# Shaping a minibinder against a bacterial antitoxin

The starting design is a 65-residue minibinder that lays two helices, and the loop joining them, against a bacterial antitoxin. All structures and binding outcomes here are computed predictions, not measurements.

Target sequence: MVNTTKELSGYRLSKAEQDLLAAKLLFDNNHYAQSLNRSYYAIFHAVRSLLAFDKFDSKKHSGIISYFINNYVKSGMIDEKYSQMLTKAQRLRLDSDYDDLYVADKETAKKQLDDAKEFISVIESFIKQNKS

Starting binder: QDANGLTPAERKRLEDLVRTNLILIGIYIGDIREDIDSDPEETRRSAKKLIKTIKDLASAIKKLV

Here is the predicted structure of the unmutated complex.
Amino acid sequence: MVNTTKELSGYRLSKAEQDLLAAKLLFDNNHYAQSLNRSYYAIFHAVRSLLAFDKFDSKKHSGIISYFINNYVKSGMIDEKYSQMLTKAQRLRLDSDYDDLYVADKETAKKQLDDAKEFISVIESFIKQNKS
Amino acid sequence: QDANGLTPAERKRLEDLVRTNLILIGIYIGDIREDIDSDPEETRRSAKKLIKTIKDLASAIKKLV
Repeated sequence: MVNTTKELSGYRLSKAEQDLLAAKLLFDNNHYAQSLNRSYYAIFHAVRSLLAFDKFDSKKHSGIISYFINNYVKSGMIDEKYSQMLTKAQRLRLDSDYDDLYVADKETAKKQLDDAKEFISVIESFIKQNKS
Repeated sequence: QDANGLTPAERKRLEDLVRTNLILIGIYIGDIREDIDSDPEETRRSAKKLIKTIKDLASAIKKLV
């Protein structure tokens, strides 16, 4: 399907941007739980775009998240803020998926949408500066 | 009211819901395709969302037709 690490990274970054657009569309139409879900996936696919350069190919979400934190955040290459963004997005997505008492509100969904946009931007910039 | 007893606002809302659920179905199918061979817990989560979305779509269509 894809022939190079750069092509795979670009493909995954494109998926992240598609997720972000879907999160925005869902948010604008008042589907806040679904918007939270897509904001998480935007962040997740941005992480996978970076990890293409390490040839790390775990398909489990937990493995992807653990590898990013241990190899990019704990090493100091990416700010600890972004580990916190990722884990918060995952927690909020899981809570909204399986907690009948969880009520996704507009403010929480907006914050996660804005965070996902910032996360993608930081990962894209990091790749351009460090993985070209 | 239309022939199904819907106000114009209710009809618009149902039509918008149909469009949104169609988009979500495509999204959740894609999530399942990504995870089905490697992440059974994420696959189960996406499959439950797909089932609910299909049920919501069917309910909305039934009210429109």

Helix 1 of the binder runs from the target's His31 and Leu26 past its basic Arg38, Lys15 and Arg48. The loop meets the target's Lys59 to His61, and helix 2 faces its Arg93 to Tyr98. Every substitution is made in the binder, and each variant is compared with the template, the best design so far.

## The edges of the interface

Would Thr20Leu, in helix 1, make the binder better?

Result: Probably not; it looks far worse. Thr20 rests against the target's His31, and with leucine the complex cannot be modelled reliably. This spot may need a small or polar side chain.

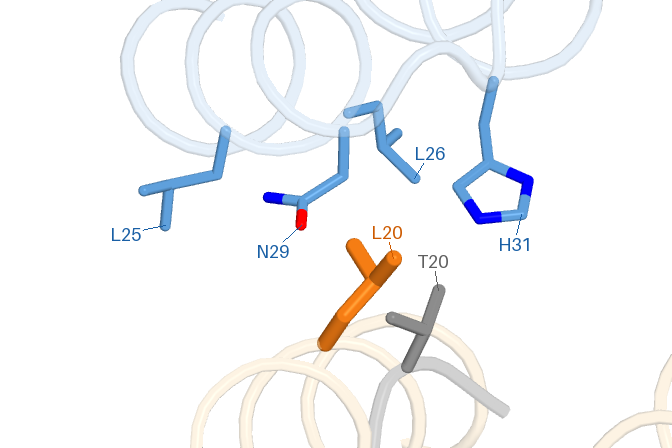
Thr20Leu near the target's Leu25, Leu26, Asn29 and His31, with the old side chain gray, the new one orange and target residues blue. Each close-up shows one of several predicted models, with close polar atoms joined by dashes; the text goes by what most predictions agree on, which may be fewer bonds.

Relative to the template, is Arg45Lys, in helix 2, a tighter or a looser binder?

Result: Much looser, by prediction. Arg45 lies against the target's Leu94 and Tyr98, despite the like charge of nearby target Arg93. Lys45 keeps no lasting contact, and the binder sits differently. Lysine plausibly retains the repulsion while offering less packing surface.

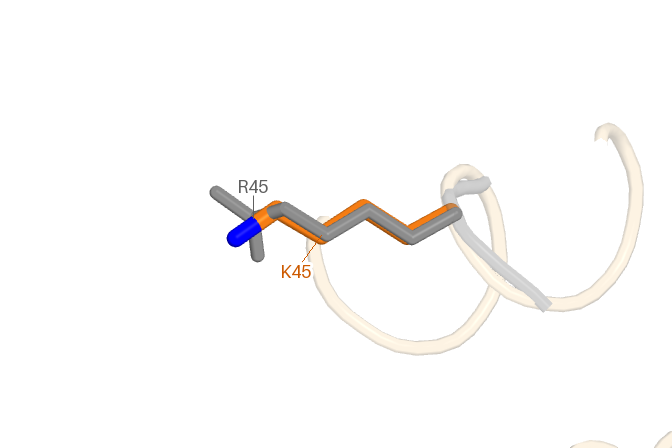
Arg45Lys, with the old binder overlaid on the new pose and no target residue near enough to draw.

Does binding survive Asn4Ser near the N-terminus, Ser38Asn in the loop, and Arg45Lys and Ile51Ala in helix 2?

Result: No, predicted binding weakens sharply, and no dependable pose emerges. Of the original residues, only Ser38 and Arg45 touch the target steadily. Arg45Lys is damaging alone, so the other substitutions cannot be judged.

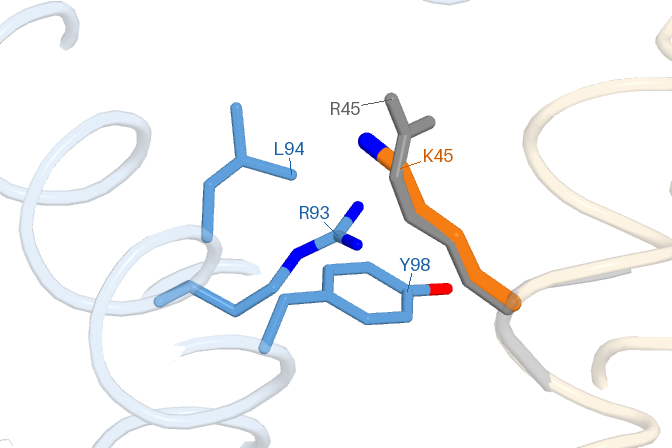
Arg45Lys beside the target's Arg93, Leu94 and Tyr98, with the variant overlaid on the template's pose.

## The loop and its flanking helices

Would Ser38Glu, in the loop, make the binder better?

Result: Probably, yes. Both residues lie against the target's Lys59, and glutamate can also hydrogen-bond to its backbone. A negative charge may suit this lysine-rich stretch. The variant becomes the template.

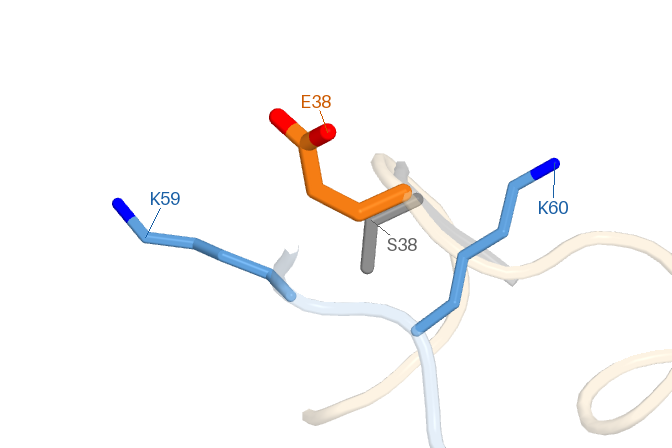
Ser38Glu beside the target's Lys59 and Lys60.

Is Ile27His, in helix 1, a tighter or a looser binder than the template?

Result: Tighter, in the prediction. Isoleucine only packs against the target's Arg38. Histidine keeps that contact, reaches the target's Ala22, and hydrogen-bonds to its Asp19 and Arg38. A ring that both donates and accepts hydrogen bonds seems well matched to these oppositely charged neighbours. His27 is carried forward.

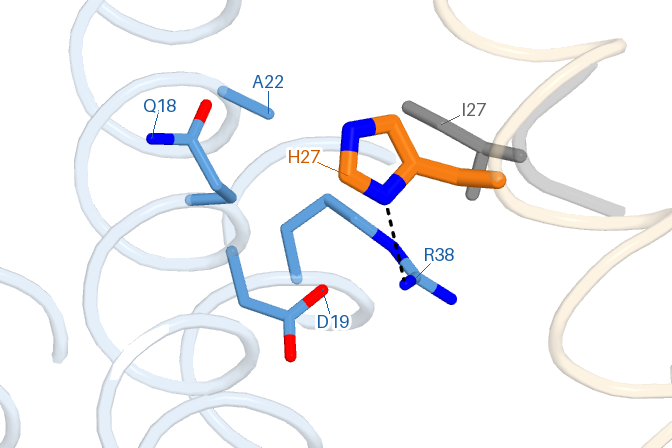
Ile27His among the target's Gln18, Asp19, Ala22 and Arg38.

Does binding survive Glu42Phe, in helix 2, intact?

Result: No, it is predicted to weaken greatly. Glu42 touches the target's His61 and forms a salt bridge with its Arg93. Phenylalanine instead leans on target Tyr41 and Arg93, the binder shifts, and the loop loses contacts with target Lys59, Lys60 and His61. A bulky ring without hydrogen-bonding groups appears to fit this polar site poorly.

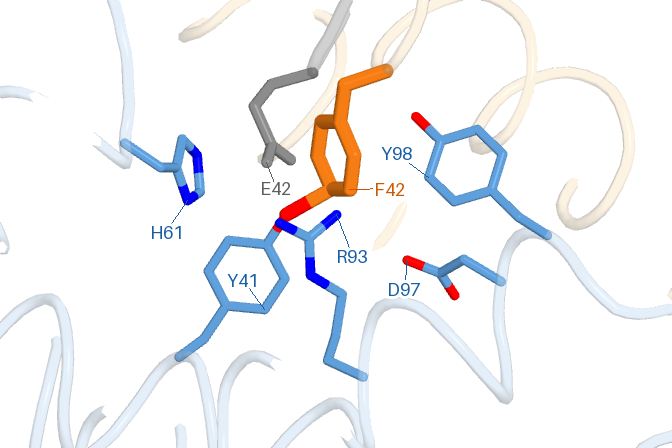
Glu42Phe among the target's Tyr41, His61, Arg93, Asp97 and Tyr98.

Would Glu34Met, in helix 1, make the binder better?

Result: Probably not; it looks about unchanged. Glu34 forms salt bridges with the target's Lys15 and Arg48 and a hydrogen bond with its His45. Methionine trades these for packing against target Tyr41, Phe44, His45 and Arg48, while binder Glu38 loses its backbone hydrogen bond. The added packing may offset the lost polar bonds. The template keeps Glu34.

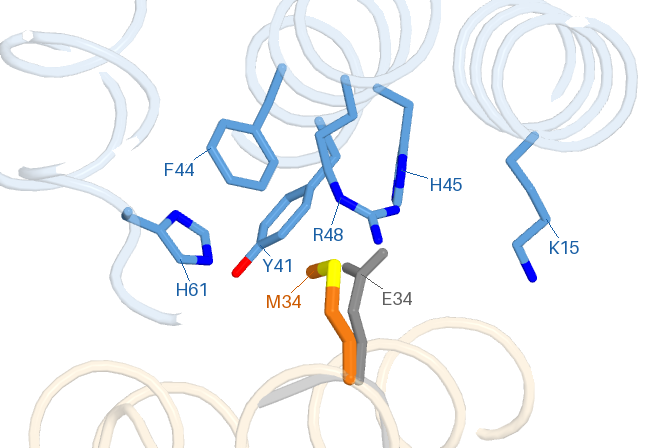
Glu34Met among the target's Lys15, Tyr41, Phe44, His45 and Arg48.

Is binding tighter or looser with His27Tyr and Glu34Thr in helix 1, Glu38Trp in the loop and Lys49Gln in helix 2?

Result: Looser, as modelled. Tyr27 replaces the hydrogen bonds to target Asp19 and Arg38 with one to the backbone of target Gln18. Thr34 keeps only a hydrogen bond to target Lys15, and Trp38 touches target Lys59 without bonding to it. Gln49 merely grazes target Asp97, where lysine makes a salt bridge. These polar losses may add up, but none is isolated.

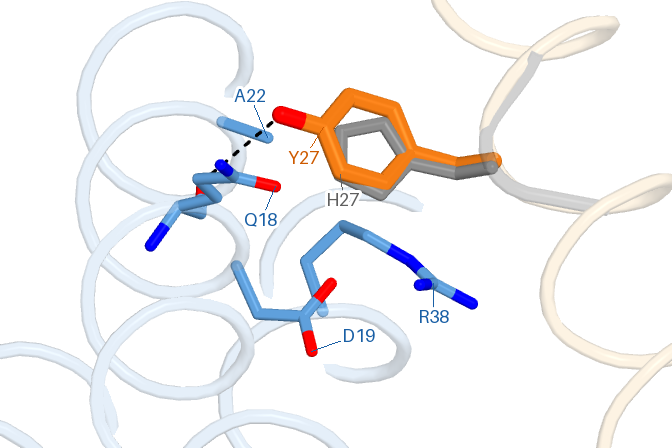
His27Tyr beside the target's Gln18, Asp19, Ala22 and Arg38.

Does binding survive Asp31Ser in helix 1, Glu38Gln in the loop, and Glu42Asn and Arg45Pro in helix 2?

Result: No, predicted binding falls steeply, with no trustworthy pose. The substitutions remove the charges that pair Asp31 with target Arg38 and Glu42 with target Arg93, and proline may distort helix 2. The blame cannot be assigned to any one of them.

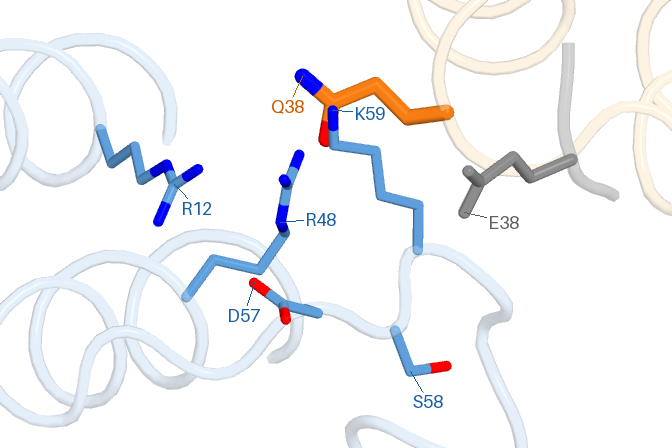
Glu38Gln near the target's Arg48, Asp57, Ser58 and Lys59, with the variant overlaid on the template's pose.

Would His27Leu and Glu34Asp in helix 1, with Arg45Lys and Ser46Thr in helix 2, make the binder better?

Result: Probably not; it looks far worse, and the binder's placement is uncertain. Leucine cannot make the hydrogen bonds of His27, aspartate shortens the reach of Glu34, and Ser46 only brushes target Tyr41 to begin with. Arg45Lys again clouds any verdict on its companions.

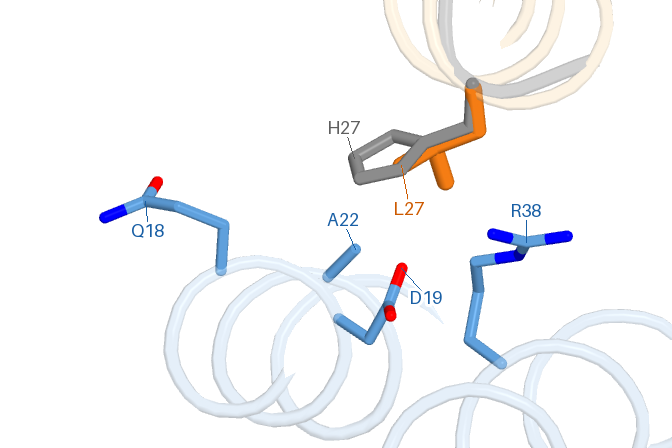
His27Leu near the target's Gln18, Asp19, Ala22 and Arg38, with the variant overlaid on the template's pose.

Relative to the template, is Asp39Glu, in the loop, tighter or looser?

Result: Looser, by prediction. Both acids touch the target's Lys60 and hydrogen-bond to the backbone of its His61. With glutamate, binder Asp37 gains a salt bridge to target Lys59 and Thr20 reaches target Leu25, but Glu38 loses its backbone hydrogen bond and Arg45 leaves target Leu94. The longer side chain may nudge the loop, though these mixed changes do not clearly explain the decline.

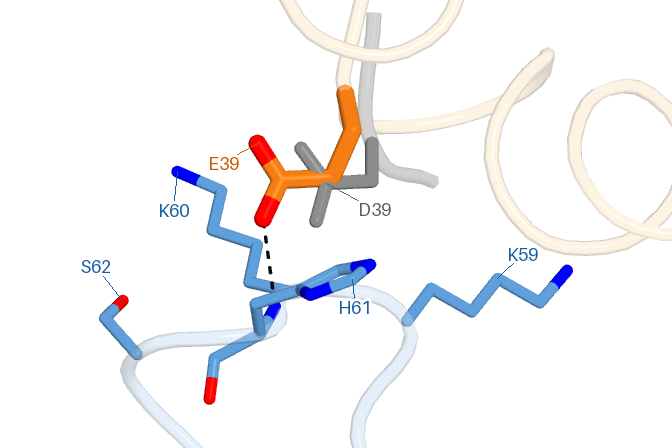
Asp39Glu beside the target's Lys59, Lys60, His61 and Ser62.

Does binding survive Tyr28Pro, Asp31Glu and Asp35Asn in helix 1, with Glu42Lys in helix 2?

Result: No, it is expected to weaken greatly, and the model finds no convincing pose. Proline may disrupt helix 1, and Lys42 would face target Arg93 with a like charge. The other two substitutions alter the partners of target Arg38 and His61. Any of these could contribute.

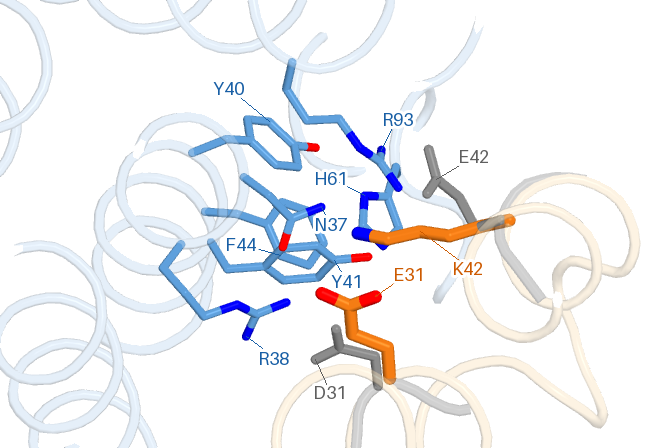
Asp31Glu and Glu42Lys near the target's Arg38, Tyr41, His61 and Arg93, with the variant overlaid on the template's pose.

## Helix 2 and its neighbours

Would Arg19Lys in helix 1, Glu38Ile in the loop, and Glu42Asn and Arg45Leu in helix 2 make the binder better?

Result: Probably, yes. Asn42 exchanges a salt bridge for hydrogen bonds to the target's Tyr41, His61 and Arg93. Leu45 packs against target Asp97 and Tyr98, removing a positive charge from beside Arg93. Ile38 moves from target Lys59 to Ser58, and position 19 still makes no stable contact.

Elsewhere, binder Glu41 hydrogen-bonds to target Tyr98, Lys48 bonds to the backbone of target Asp97, and Thr20 reaches target Asn29. Helix 2 seems better seated, although no single substitution can claim the gain. All four enter the template.

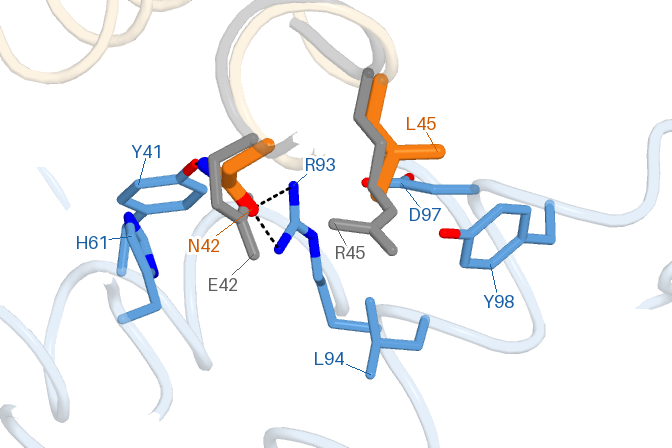
Glu42Asn and Arg45Leu among the target's Tyr41, His61, Arg93, Leu94, Asp97 and Tyr98.

Is Asn42Gly, in helix 2, tighter or looser than this template?

Result: Far looser in the prediction, with no reliable pose. Glycine removes the side chain that links the target's Tyr41, His61 and Arg93, and it also tends to destabilize helices. Either effect could explain the loss.

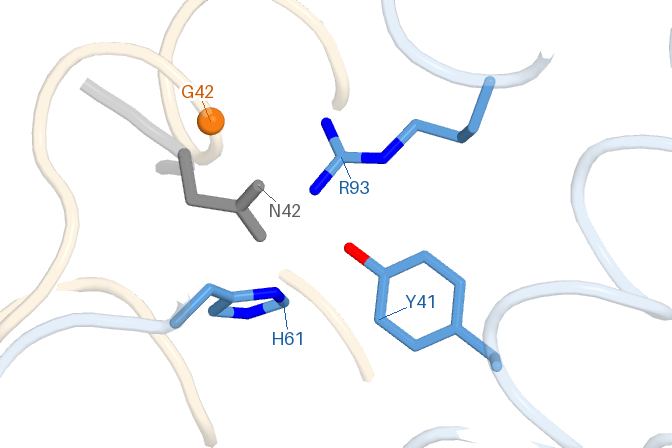
Asn42Gly beside the target's Tyr41, His61 and Arg93.

## The nonpolar face of helix 1

Does binding survive Ile23Trp, in helix 1, intact?

Result: No, predicted binding weakens. Ile23 only skims the target's Ala22 and Leu25. Tryptophan packs against both, but binder Thr20 loses contact with target Asn29 and His31. The large ring may prop this part of the helix away from the target.

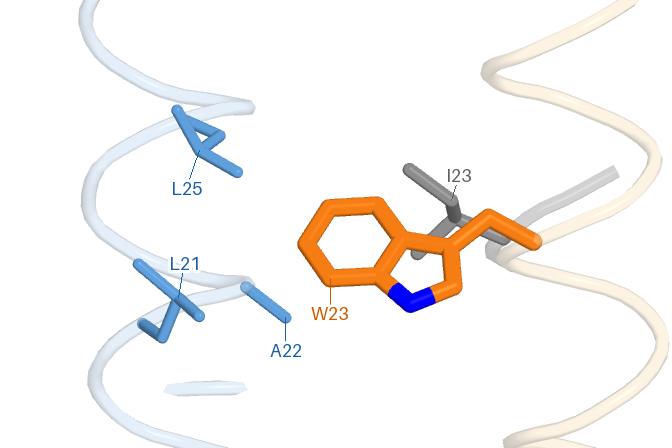
Ile23Trp near the target's Leu21, Ala22 and Leu25.

Would Leu24Glu, in helix 1, make the binder better?

Result: Probably not; it looks far worse. Glutamate touches the same target residues as leucine, Leu26 and Gln34. However, binder His27 loses its hydrogen bonds to target Asp19 and Arg38, and Thr20 leaves target Asn29. An unpaired charge against a leucine probably unsettles the neighbouring contacts.

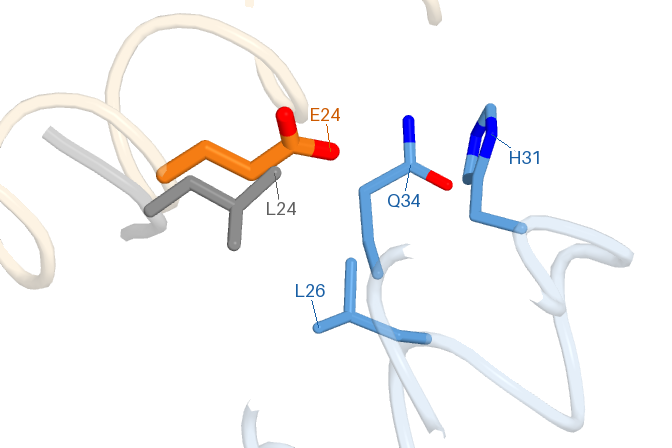
Leu24Glu beside the target's Leu26, His31 and Gln34.

## What this target wants from a binder

The best design carries Arg19Lys, Ile27His, Ser38Ile, Glu42Asn and Arg45Leu. It is predicted to bind far better than the starting design, with a confidently modelled interface.

Final binder: QDANGLTPAERKRLEDLVKTNLILIGHYIGDIREDIDIDPENTRLSAKKLIKTIKDLASAIKKLV

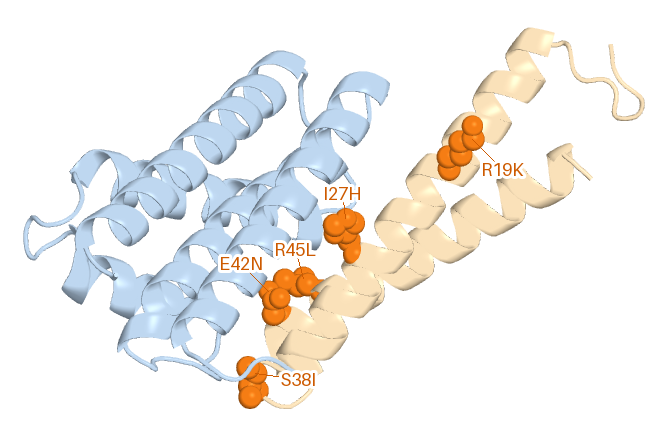
The final complex, with the target pale blue, the binder pale orange and side chains that differ from the start as orange spheres.

On helix 1, the predictions favor a small threonine at 20, modest bulk at 23, a nonpolar leucine at 24, and histidine at 27 to bridge the target's Asp19 and Arg38. Binder Asp31 and Asp35 engage target Arg38 and His61, though neither is tested alone. Position 34 accepts either glutamate for salt bridges or methionine for packing.

In the loop, the short Asp39 is favored against target Lys60 and His61, while both glutamate and isoleucine at 38 appear in improved designs. On helix 2, the favored combination is a hydrogen-bonding asparagine at 42 and an uncharged leucine at 45. Binder Glu41, Lys48 and Lys49 complete the contacts with target Asp97, Tyr98 and Asp100.

The predictions argue against leucine at 20, tryptophan at 23, glutamate at 24 or 39, phenylalanine or glycine at 42, and lysine at 45. Helical prolines appear only in poorly faring combinations and are best avoided on general grounds. A new contact is worth little if it displaces those around it.